# Editing a nanobody against an anti-sigma F factor antagonist

A lysine stands out on one helix of this site, a long, positively charged side chain beside a stretch of glycines and leucines. It belongs to the target, the anti-sigma F factor antagonist of a Syntrophomonadaceae bacterium, and the binder is a nanobody (VHH). All structures and binding outcomes here are computed estimates, and none has been measured.

Target sequence: MHVEIEAIRDTLMARIKGEIDLATADELREIIDGRLKNKGYKAVILELSGVSFIDSSGLGFILGRYKKIKGQGGMMYIVGARPSVSRLLEVSGITKLIPVYASEHEVIQR

Starting nanobody: QVQLVETGGGLVQPGGSLRLSCTASGFSVSDYWMTWYRQAPGKQRELVAVIDDEDGSANYTDSVRGRFTISRDNTKNMVYLQMNSLKPEDTAVYYCNVIGRDSWGQGTQVTVSS

A model of the two together, with the target as the first chain:
Amino acid sequence: MHVEIEAIRDTLMARIKGEIDLATADELREIIDGRLKNKGYKAVILELSGVSFIDSSGLGFILGRYKKIKGQGGMMYIVGARPSVSRLLEVSGITKLIPVYASEHEVIQR
Amino acid sequence: QVQLVETGGGLVQPGGSLRLSCTASGFSVSDYWMTWYRQAPGKQRELVAVIDDEDGSANYTDSVRGRFTISRDNTKNMVYLQMNSLKPEDTAVYYCNVIGRDSWGQGTQVTVSS
């Protein structure tokens, strides 16, 4: 599991590679929360094109970051989810709470 | 063995209220984001509400926001859905689940009819 964090003005981009599950969710949580604490971000983008698998713990990680950025008055976006992950987000109903796009270009070009 | 049992459904008039209960066993409801879904006749199952695994913060789909309240009792290992101002469109089988889990209980039928 790898994560690359990039700040673009008031947007935090998290590019995640590998699996988001019970074994990895705590580390991902700490990394992203540490960055959110340091700045007043208005948006978090989870870039998931490198993510092969998400379980219930991984969905909780996503929802927890959604809660945190919303608590700061910001928004969360998911971009680049593979078909299997996109289907899971749809079936779980997360797509009704968090916007999902094919690429970051649909979000950052604002 | 994870098991979720939904109760509290029934027949109610428009504008009425119901409280659904979800009894969990085999895990602690405090460890996961807990959810309510519903499935109306001829429709796909849809998310209604989520409650977090920490302080009980909740979120709702637009169709129920302001009318429904999800809550949890960690001591009893239960999750609830308080449904107020019920509409005929809320008629469905309601299911409780752990976020992302693809195994379902029998649900509890809610029928809103005049």
């Amino acid at each position: 599991m790898h994560v690359e964090i990039e700040a673009i003005r008031d947007t935090l981009m998290a590019r995640i590679k590998g699996e988001i599950d019970l074994a990895t969710a705590d580390e991902l949580r700490e990394i992203i929360d540490g960055r959110l604490k340091n700045k007043g971000y208005k948006a978090v983008i989870l870039e998931l094109s490198g993510v092969s698998f998400i379980d219930s713990s991984g969905l909780g990680f996503i929802l927890g970051r959604y809660k945190k950025i919303k608590g700061q008055g910001g928004m969360m976006y998911i971009v680049g989810a593979r078909p299997s992950v996109s289907r899971l987000l749809e079936v779980s109903g997360i797509t009704k709470l968090i916007p999902v796009y094919a690429s970051e270009h649909e979000v950052i070009q604002r | 063995q994870v098991q979720l049992v939904e109760t509290g459904g029934g027949l109610v008039q428009p504008g009425g209220s119901l409280r659904l209960s979800c009894t969990a066993s085999g895990f602690s409801v405090s460890d996961y984001w807990m959810t309510w879904y519903r499935q109306a006749p001829g429709k796909q199952r849809e998310l209604v509400a989520v409650i977090d695994d920490e302080d009980g913060s909740a979120n709702y789909t637009d169709s129920v926001r302001g009318r429904f309240t999800i809550s949890r009792d960690n001591t009893k290992n239960m999750v609830y859905l308080q449904m107020n101002s019920l509409k005929p469109e809320d008629t469905a089988v309601y299911y409780c689940n752990v976020i992302g889990r693809d195994s379902w209980g029998q649900g509890t039928q809610v029928t809103v009819s005049s």

Numbering runs sequentially along each chain, not by an antibody scheme. Every edit is in the binder, and each candidate is compared with the reference, the best design so far.

At the start, binder D52 and D55 form salt bridges with that lysine, target K67. Binder W33 lies over target G60, L63 and G64, and binder I99 rests against target L59 and L63. From the framework, binder Y37 meets target S92, and binder L47 meets target G93 and L97.

## S57D/R101A

Q: What happens with aspartate at CDR2 position 57 and alanine at CDR3 position 101?

A: Predicted affinity is essentially unchanged, so the reference stays. D57 keeps the serine's contact with target K67 and adds a salt bridge, while position 101 only grazes target S56 either way. The charges are complementary, but exposed salt bridges often gain little over solvation by water.

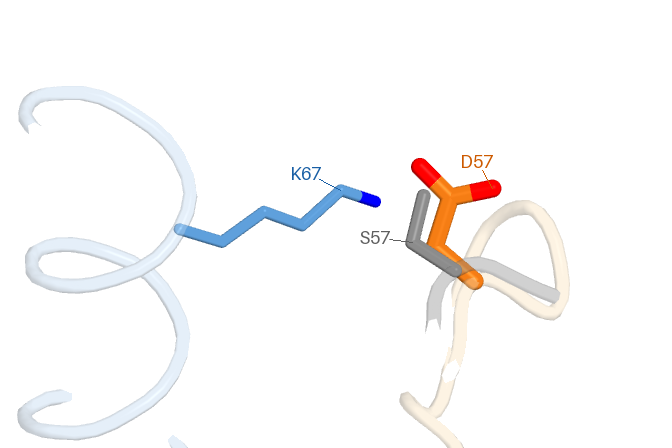
S57D beside target K67, with the old side chain gray, the new one orange and target residues blue. Throughout, dashed lines are the polar contacts of just the one model drawn; the description keeps to bonds found in a majority of the models.

## I99S

Q: How does serine compare with isoleucine at CDR3 position 99?

A: The candidate is expected to be a much weaker binder and is dropped. I99 covers target L59 and L63 and hydrogen-bonds through its backbone to target S56. With serine, no reliable bound arrangement emerges, probably because a small polar side chain cannot shield the leucines.

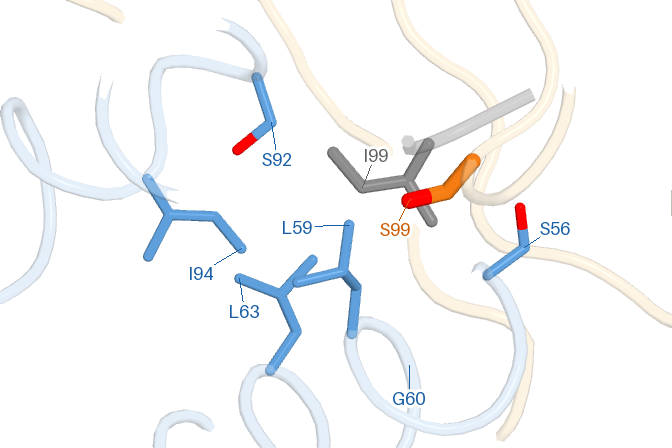
I99S laid onto the earlier design's pose, with target S56, L59, L63 and S92.

## S57R

Q: What does arginine do at CDR2 position 57?

A: It is predicted to impair binding and is not kept. S57 lies against target K67, whereas the arginine candidate has no dependable placement. Repulsion between positive charges is a plausible cause, consistent with aspartate being tolerated here.

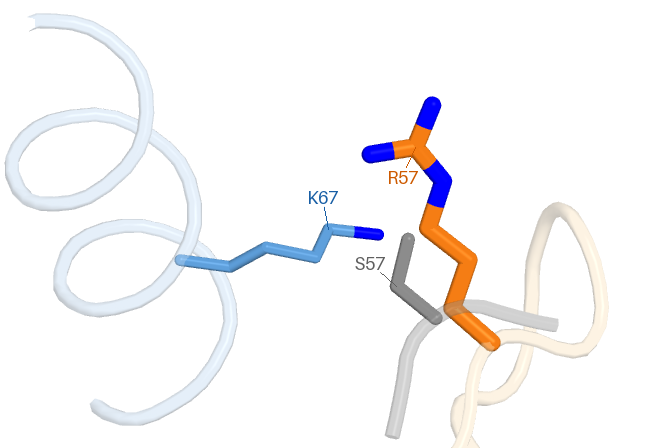
S57R beside target K67.

## W33Y/D52S

Q: What follows from tyrosine at CDR1 position 33 together with serine at CDR2 position 52?

A: Predicted affinity increases, and this candidate becomes the reference. W33 hydrogen-bonds to the backbone of target G60; Y33 reaches the backbones of both G60 and G64 and still lies against G60 and L63. Glycines leave the helix backbone accessible, which may suit a ring tipped with a hydroxyl.

S52 has no lasting target contact, and binder positions 52 and 55 both lose their salt bridges to target K67. Instead, binder E54 pairs with target R65, and the backbone of binder A58 hydrogen-bonds to K67. Neither edit can be credited alone.

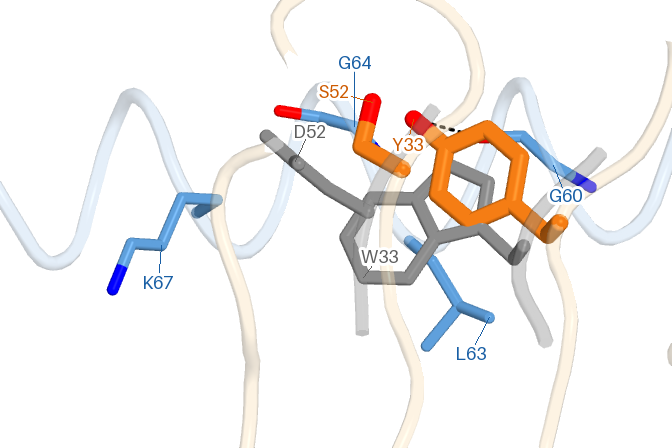
W33Y/D52S with target G60, L63, G64 and K67.

## I99S

Q: How does serine at position 99 fare in the new reference?

A: The modelled interaction gets far weaker, and I99 stays. The isoleucine still sits against target L59 and L63, while the serine candidate cannot be placed with any certainty. The altered CDR1 and CDR2 apparently do not compensate.

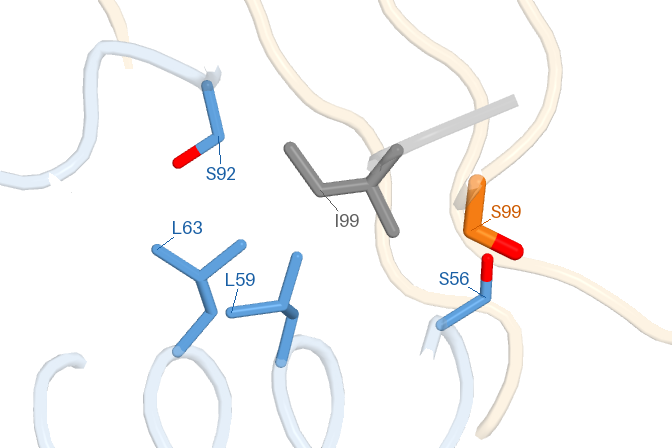
I99S laid onto the earlier design's pose, with target S56, L59, L63 and S92.

## I99T

Q: What about threonine, which is branched like isoleucine, at position 99?

A: Predicted affinity decreases, though less than with serine, and the edit is set aside. T99 keeps the backbone hydrogen bond to target S56 and the contact with target L59, but loses target L63. Its methyl group seems to replace only part of isoleucine's nonpolar surface.

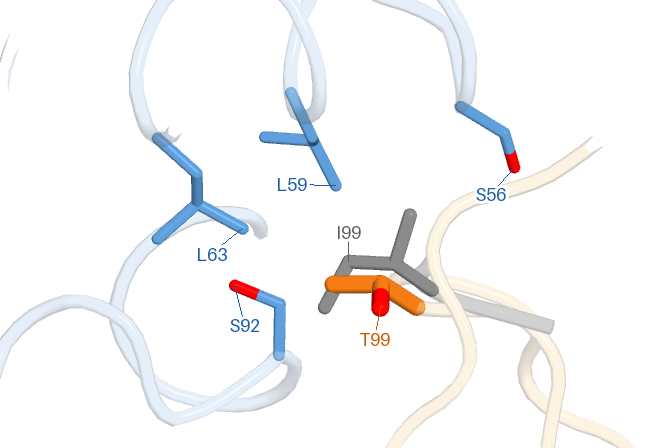
I99T with target S56, L59, L63 and S92.

## Y33L/N59Q

Q: What results from leucine at CDR1 position 33 and glutamine at CDR2 position 59?

A: The pair is computed to be strongly unfavorable and is discarded. In the reference, Y33 bonds to the backbones of target G60 and G64, and binder N59 leans on target Y66. The candidate yields no trustworthy complex. Leucine lacks both ring and hydroxyl, but the longer glutamine could also contribute.

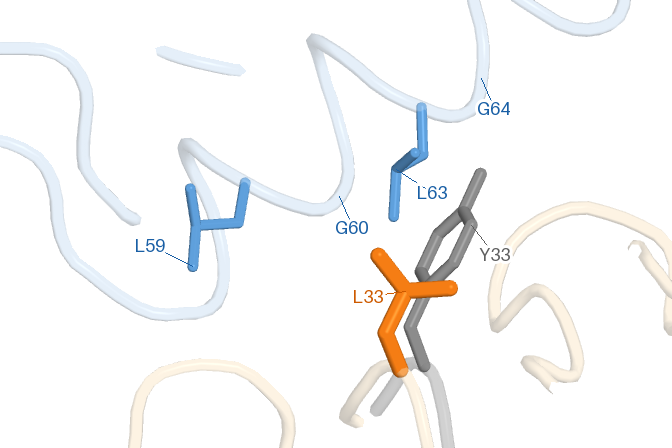
Y33L with target L59, G60, L63 and G64.

## I99N

Q: How does asparagine serve at position 99?

A: It is predicted to impair binding severely, so the reference holds. No credible arrangement replaces the isoleucine's fit against target L59 and L63. Asparagine is close to isoleucine in size, which suggests that a polar amide suits these leucines poorly.

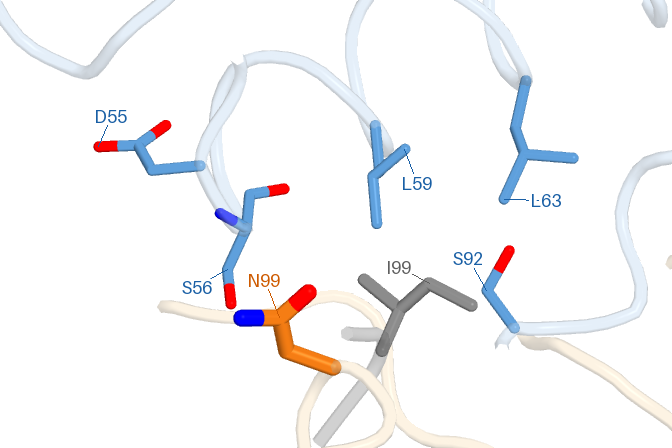
I99N laid onto the earlier design's pose, with target S56, L59, L63 and S92.

## V50R/I99M

Q: What is the effect of arginine at CDR2 position 50 with methionine at position 99?

A: Predicted affinity falls sharply, and neither edit is retained. Binder V50 just brushes target L63, which I99 also contacts, and the candidate's position on the target is unresolved. Arginine may put bulk and charge beside that leucine, or flexible methionine may fit less well; the pair cannot separate these explanations.

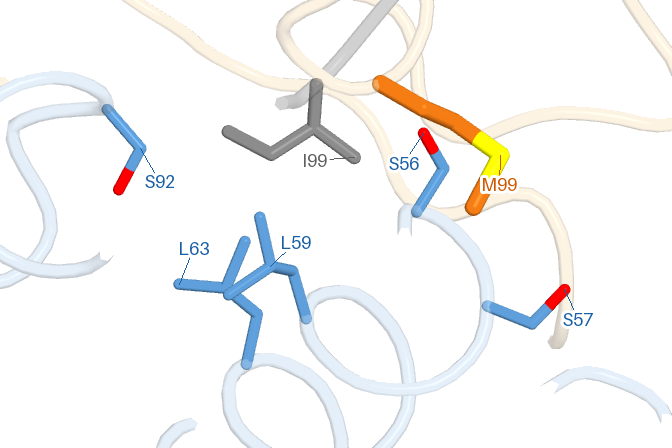
I99M laid onto the earlier design's pose, with target S56, L59, L63 and S92.

## A58D

Q: What does aspartate change at CDR2 position 58?

A: The modelled interaction is about as strong as before, and A58 remains. The alanine's backbone hydrogen-bonds to target K67, whereas D58 only skims target K96, with the binder sitting differently. The contacts do not explain the tie.

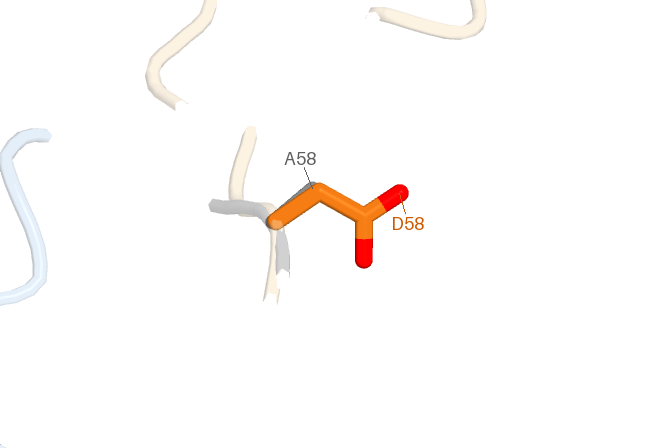
A58D with the old binder laid onto the new pose, where no target residue is close enough to be drawn.

## A58Y/N59D

Q: How do tyrosine at 58 and aspartate at 59 behave together in CDR2?

A: A much weaker binder is expected, and the reference is unchanged. Binder A58 and N59 meet target K67 and Y66 respectively, but the candidate finds no convincing placement. The large ring might disturb the loop, or the new charge might sit poorly against Y66.

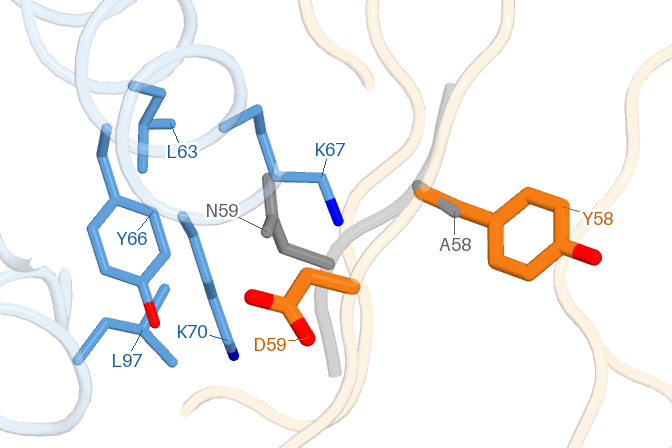
A58Y/N59D with target L63, Y66, K67, K70 and L97.

## S28T/N59T

Q: What comes of threonine at both CDR1 position 28 and CDR2 position 59?

A: The modelled interaction gets far stronger, making this the new reference. Position 28 has no persistent target contact before or after. T59 keeps the asparagine's contact with target Y66 and adds target L97, a nonpolar neighbor that plausibly suits its methyl group. That points toward position 59, although neither edit is tested alone.

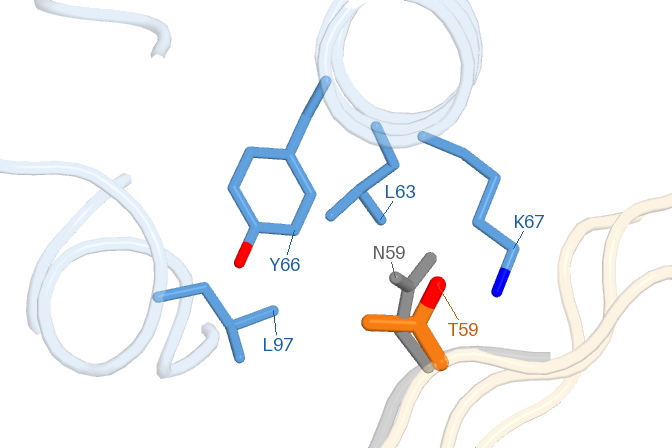
N59T with target L63, Y66, K67 and L97.

## I99S

Q: With T28 and T59 in place, what does serine do at position 99?

A: Predicted affinity again decreases steeply, and I99 is kept. Without the isoleucine against target L59 and L63, the complex cannot be modelled reliably. The same result in different backgrounds suggests that this contact anchors the interface.

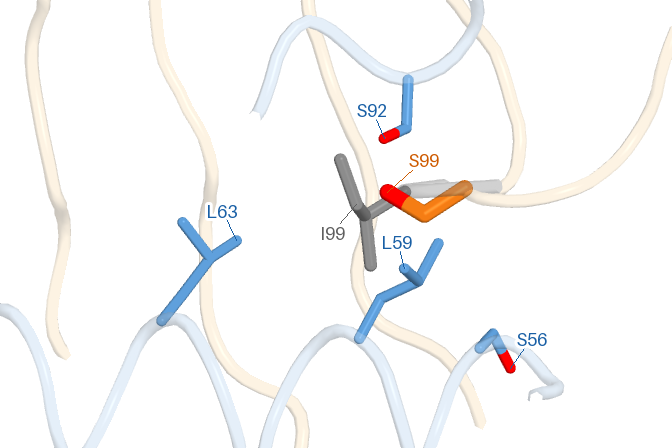
I99S with target S56, L59, L63 and S92.

## T59N/G100D

Q: What if position 59 returns to asparagine while CDR3 position 100 becomes aspartate?

A: The combination is computed to be highly unfavorable and is not adopted. The binder shifts, and its N59 trades target Y66 and L97 for contact with G93 and hydrogen bonds to K96 and the backbones of E90 and V91. G100 lightly touches target S56, L59 and L88, whereas D100 lies against target G60 and forms a salt bridge with target R29. The new polar contacts apparently cannot replace the earlier fit, and either edit may be responsible.

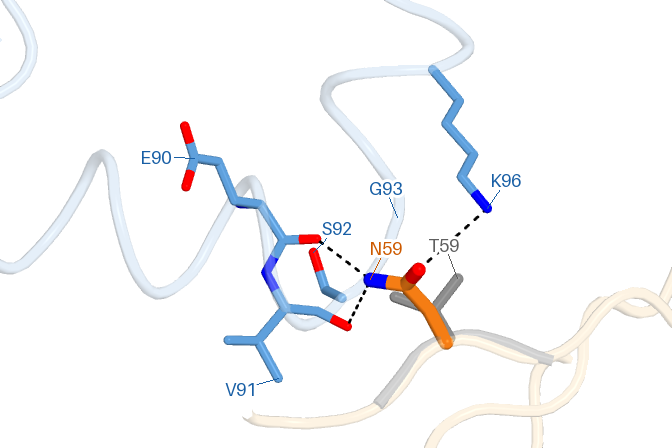
T59N with the old binder laid onto the new pose, showing target E90, V91, S92, G93 and K96.

## V98Y

Q: How does tyrosine compare with valine at CDR3 position 98?

A: The edit is predicted to improve binding and is carried into the reference. Valine scarcely reaches target S56, while tyrosine rests against it. The longer, flat side chain probably covers surface that valine leaves open.

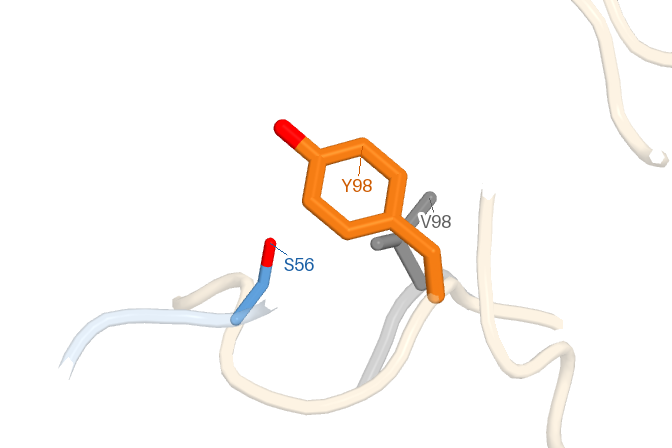
V98Y beside target S56.

## Y33W/I99F

Q: What happens with tryptophan at position 33 and phenylalanine at position 99?

A: The modelled interaction gets much weaker, so both edits are dropped. W33 still covers target G60, L63 and G64 but lacks the tyrosine's hydrogen bond to G60. F99 keeps target L59 and L63, adds S92 and I94, and bonds through its backbone to S56.

Elsewhere, binder V50 gains target L63, binder T59 swaps target Y66 for a hydrogen bond to K67, and binder L47 loses target L97. The larger rings may push the binder out of its earlier fit, though neither can be singled out.

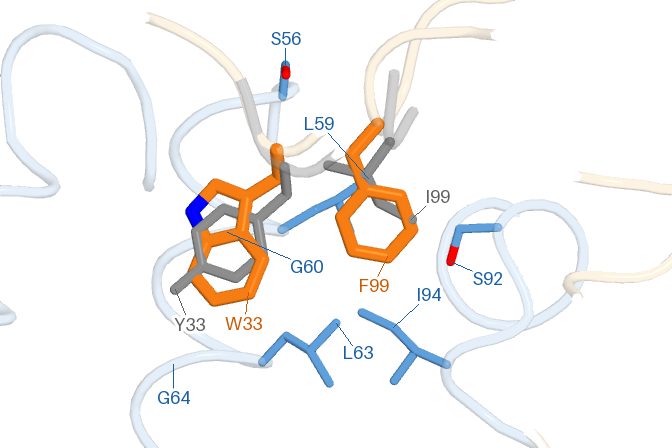
Y33W/I99F with target S56, L59, G60, L63, G64, S92 and I94.

## The overall best design

The best design carries S28T/W33Y/D52S/N59T/V98Y. It is expected to be a far stronger binder than the start, and its interface is modelled with confidence.

Final nanobody: QVQLVETGGGLVQPGGSLRLSCTASGFTVSDYYMTWYRQAPGKQRELVAVISDEDGSATYTDSVRGRFTISRDNTKNMVYLQMNSLKPEDTAVYYCNYIGRDSWGQGTQVTVSS

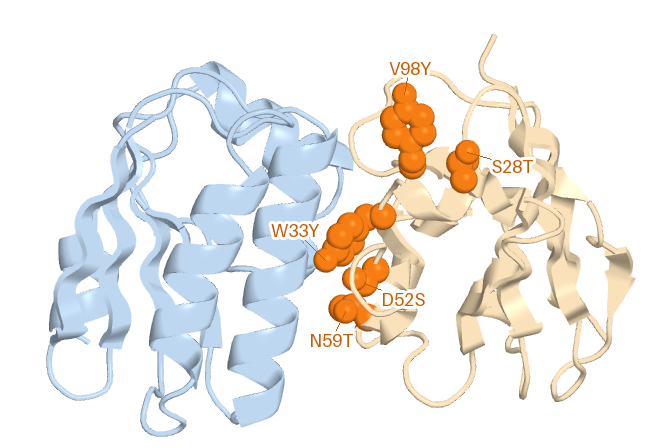
The whole final complex, with the target pale blue, the binder pale orange and side chains that differ from the start as orange spheres.

## What this target wants from a binder

The predictions favor a nonpolar center, with binder I99 against target L59 and L63. Beside it, they favor binder Y33 lying across target G60, L63 and G64 and hydrogen-bonding to the G60 backbone. A compact T59 against target Y66 and L97 also features, though both Y33 and T59 arrive with partner edits. At binder position 98, tyrosine is preferred to valine against target S56.

Framework Y37 and L47, never varied, contact target S92 and the G93 and L97 patch respectively. At the rim, the backbone of binder A58 bonds to target K67, and binder E54 pairs with target R29 and R65 despite the nearby like charge of target D33.

The predictions disfavor small or polar side chains at binder position 99 and arginine at 57. Combinations that add bulk at 33 and 99, or charge at 50, 59 or 100, also fare poorly, with the individual causes unresolved. An added salt bridge does not by itself ensure higher predicted affinity.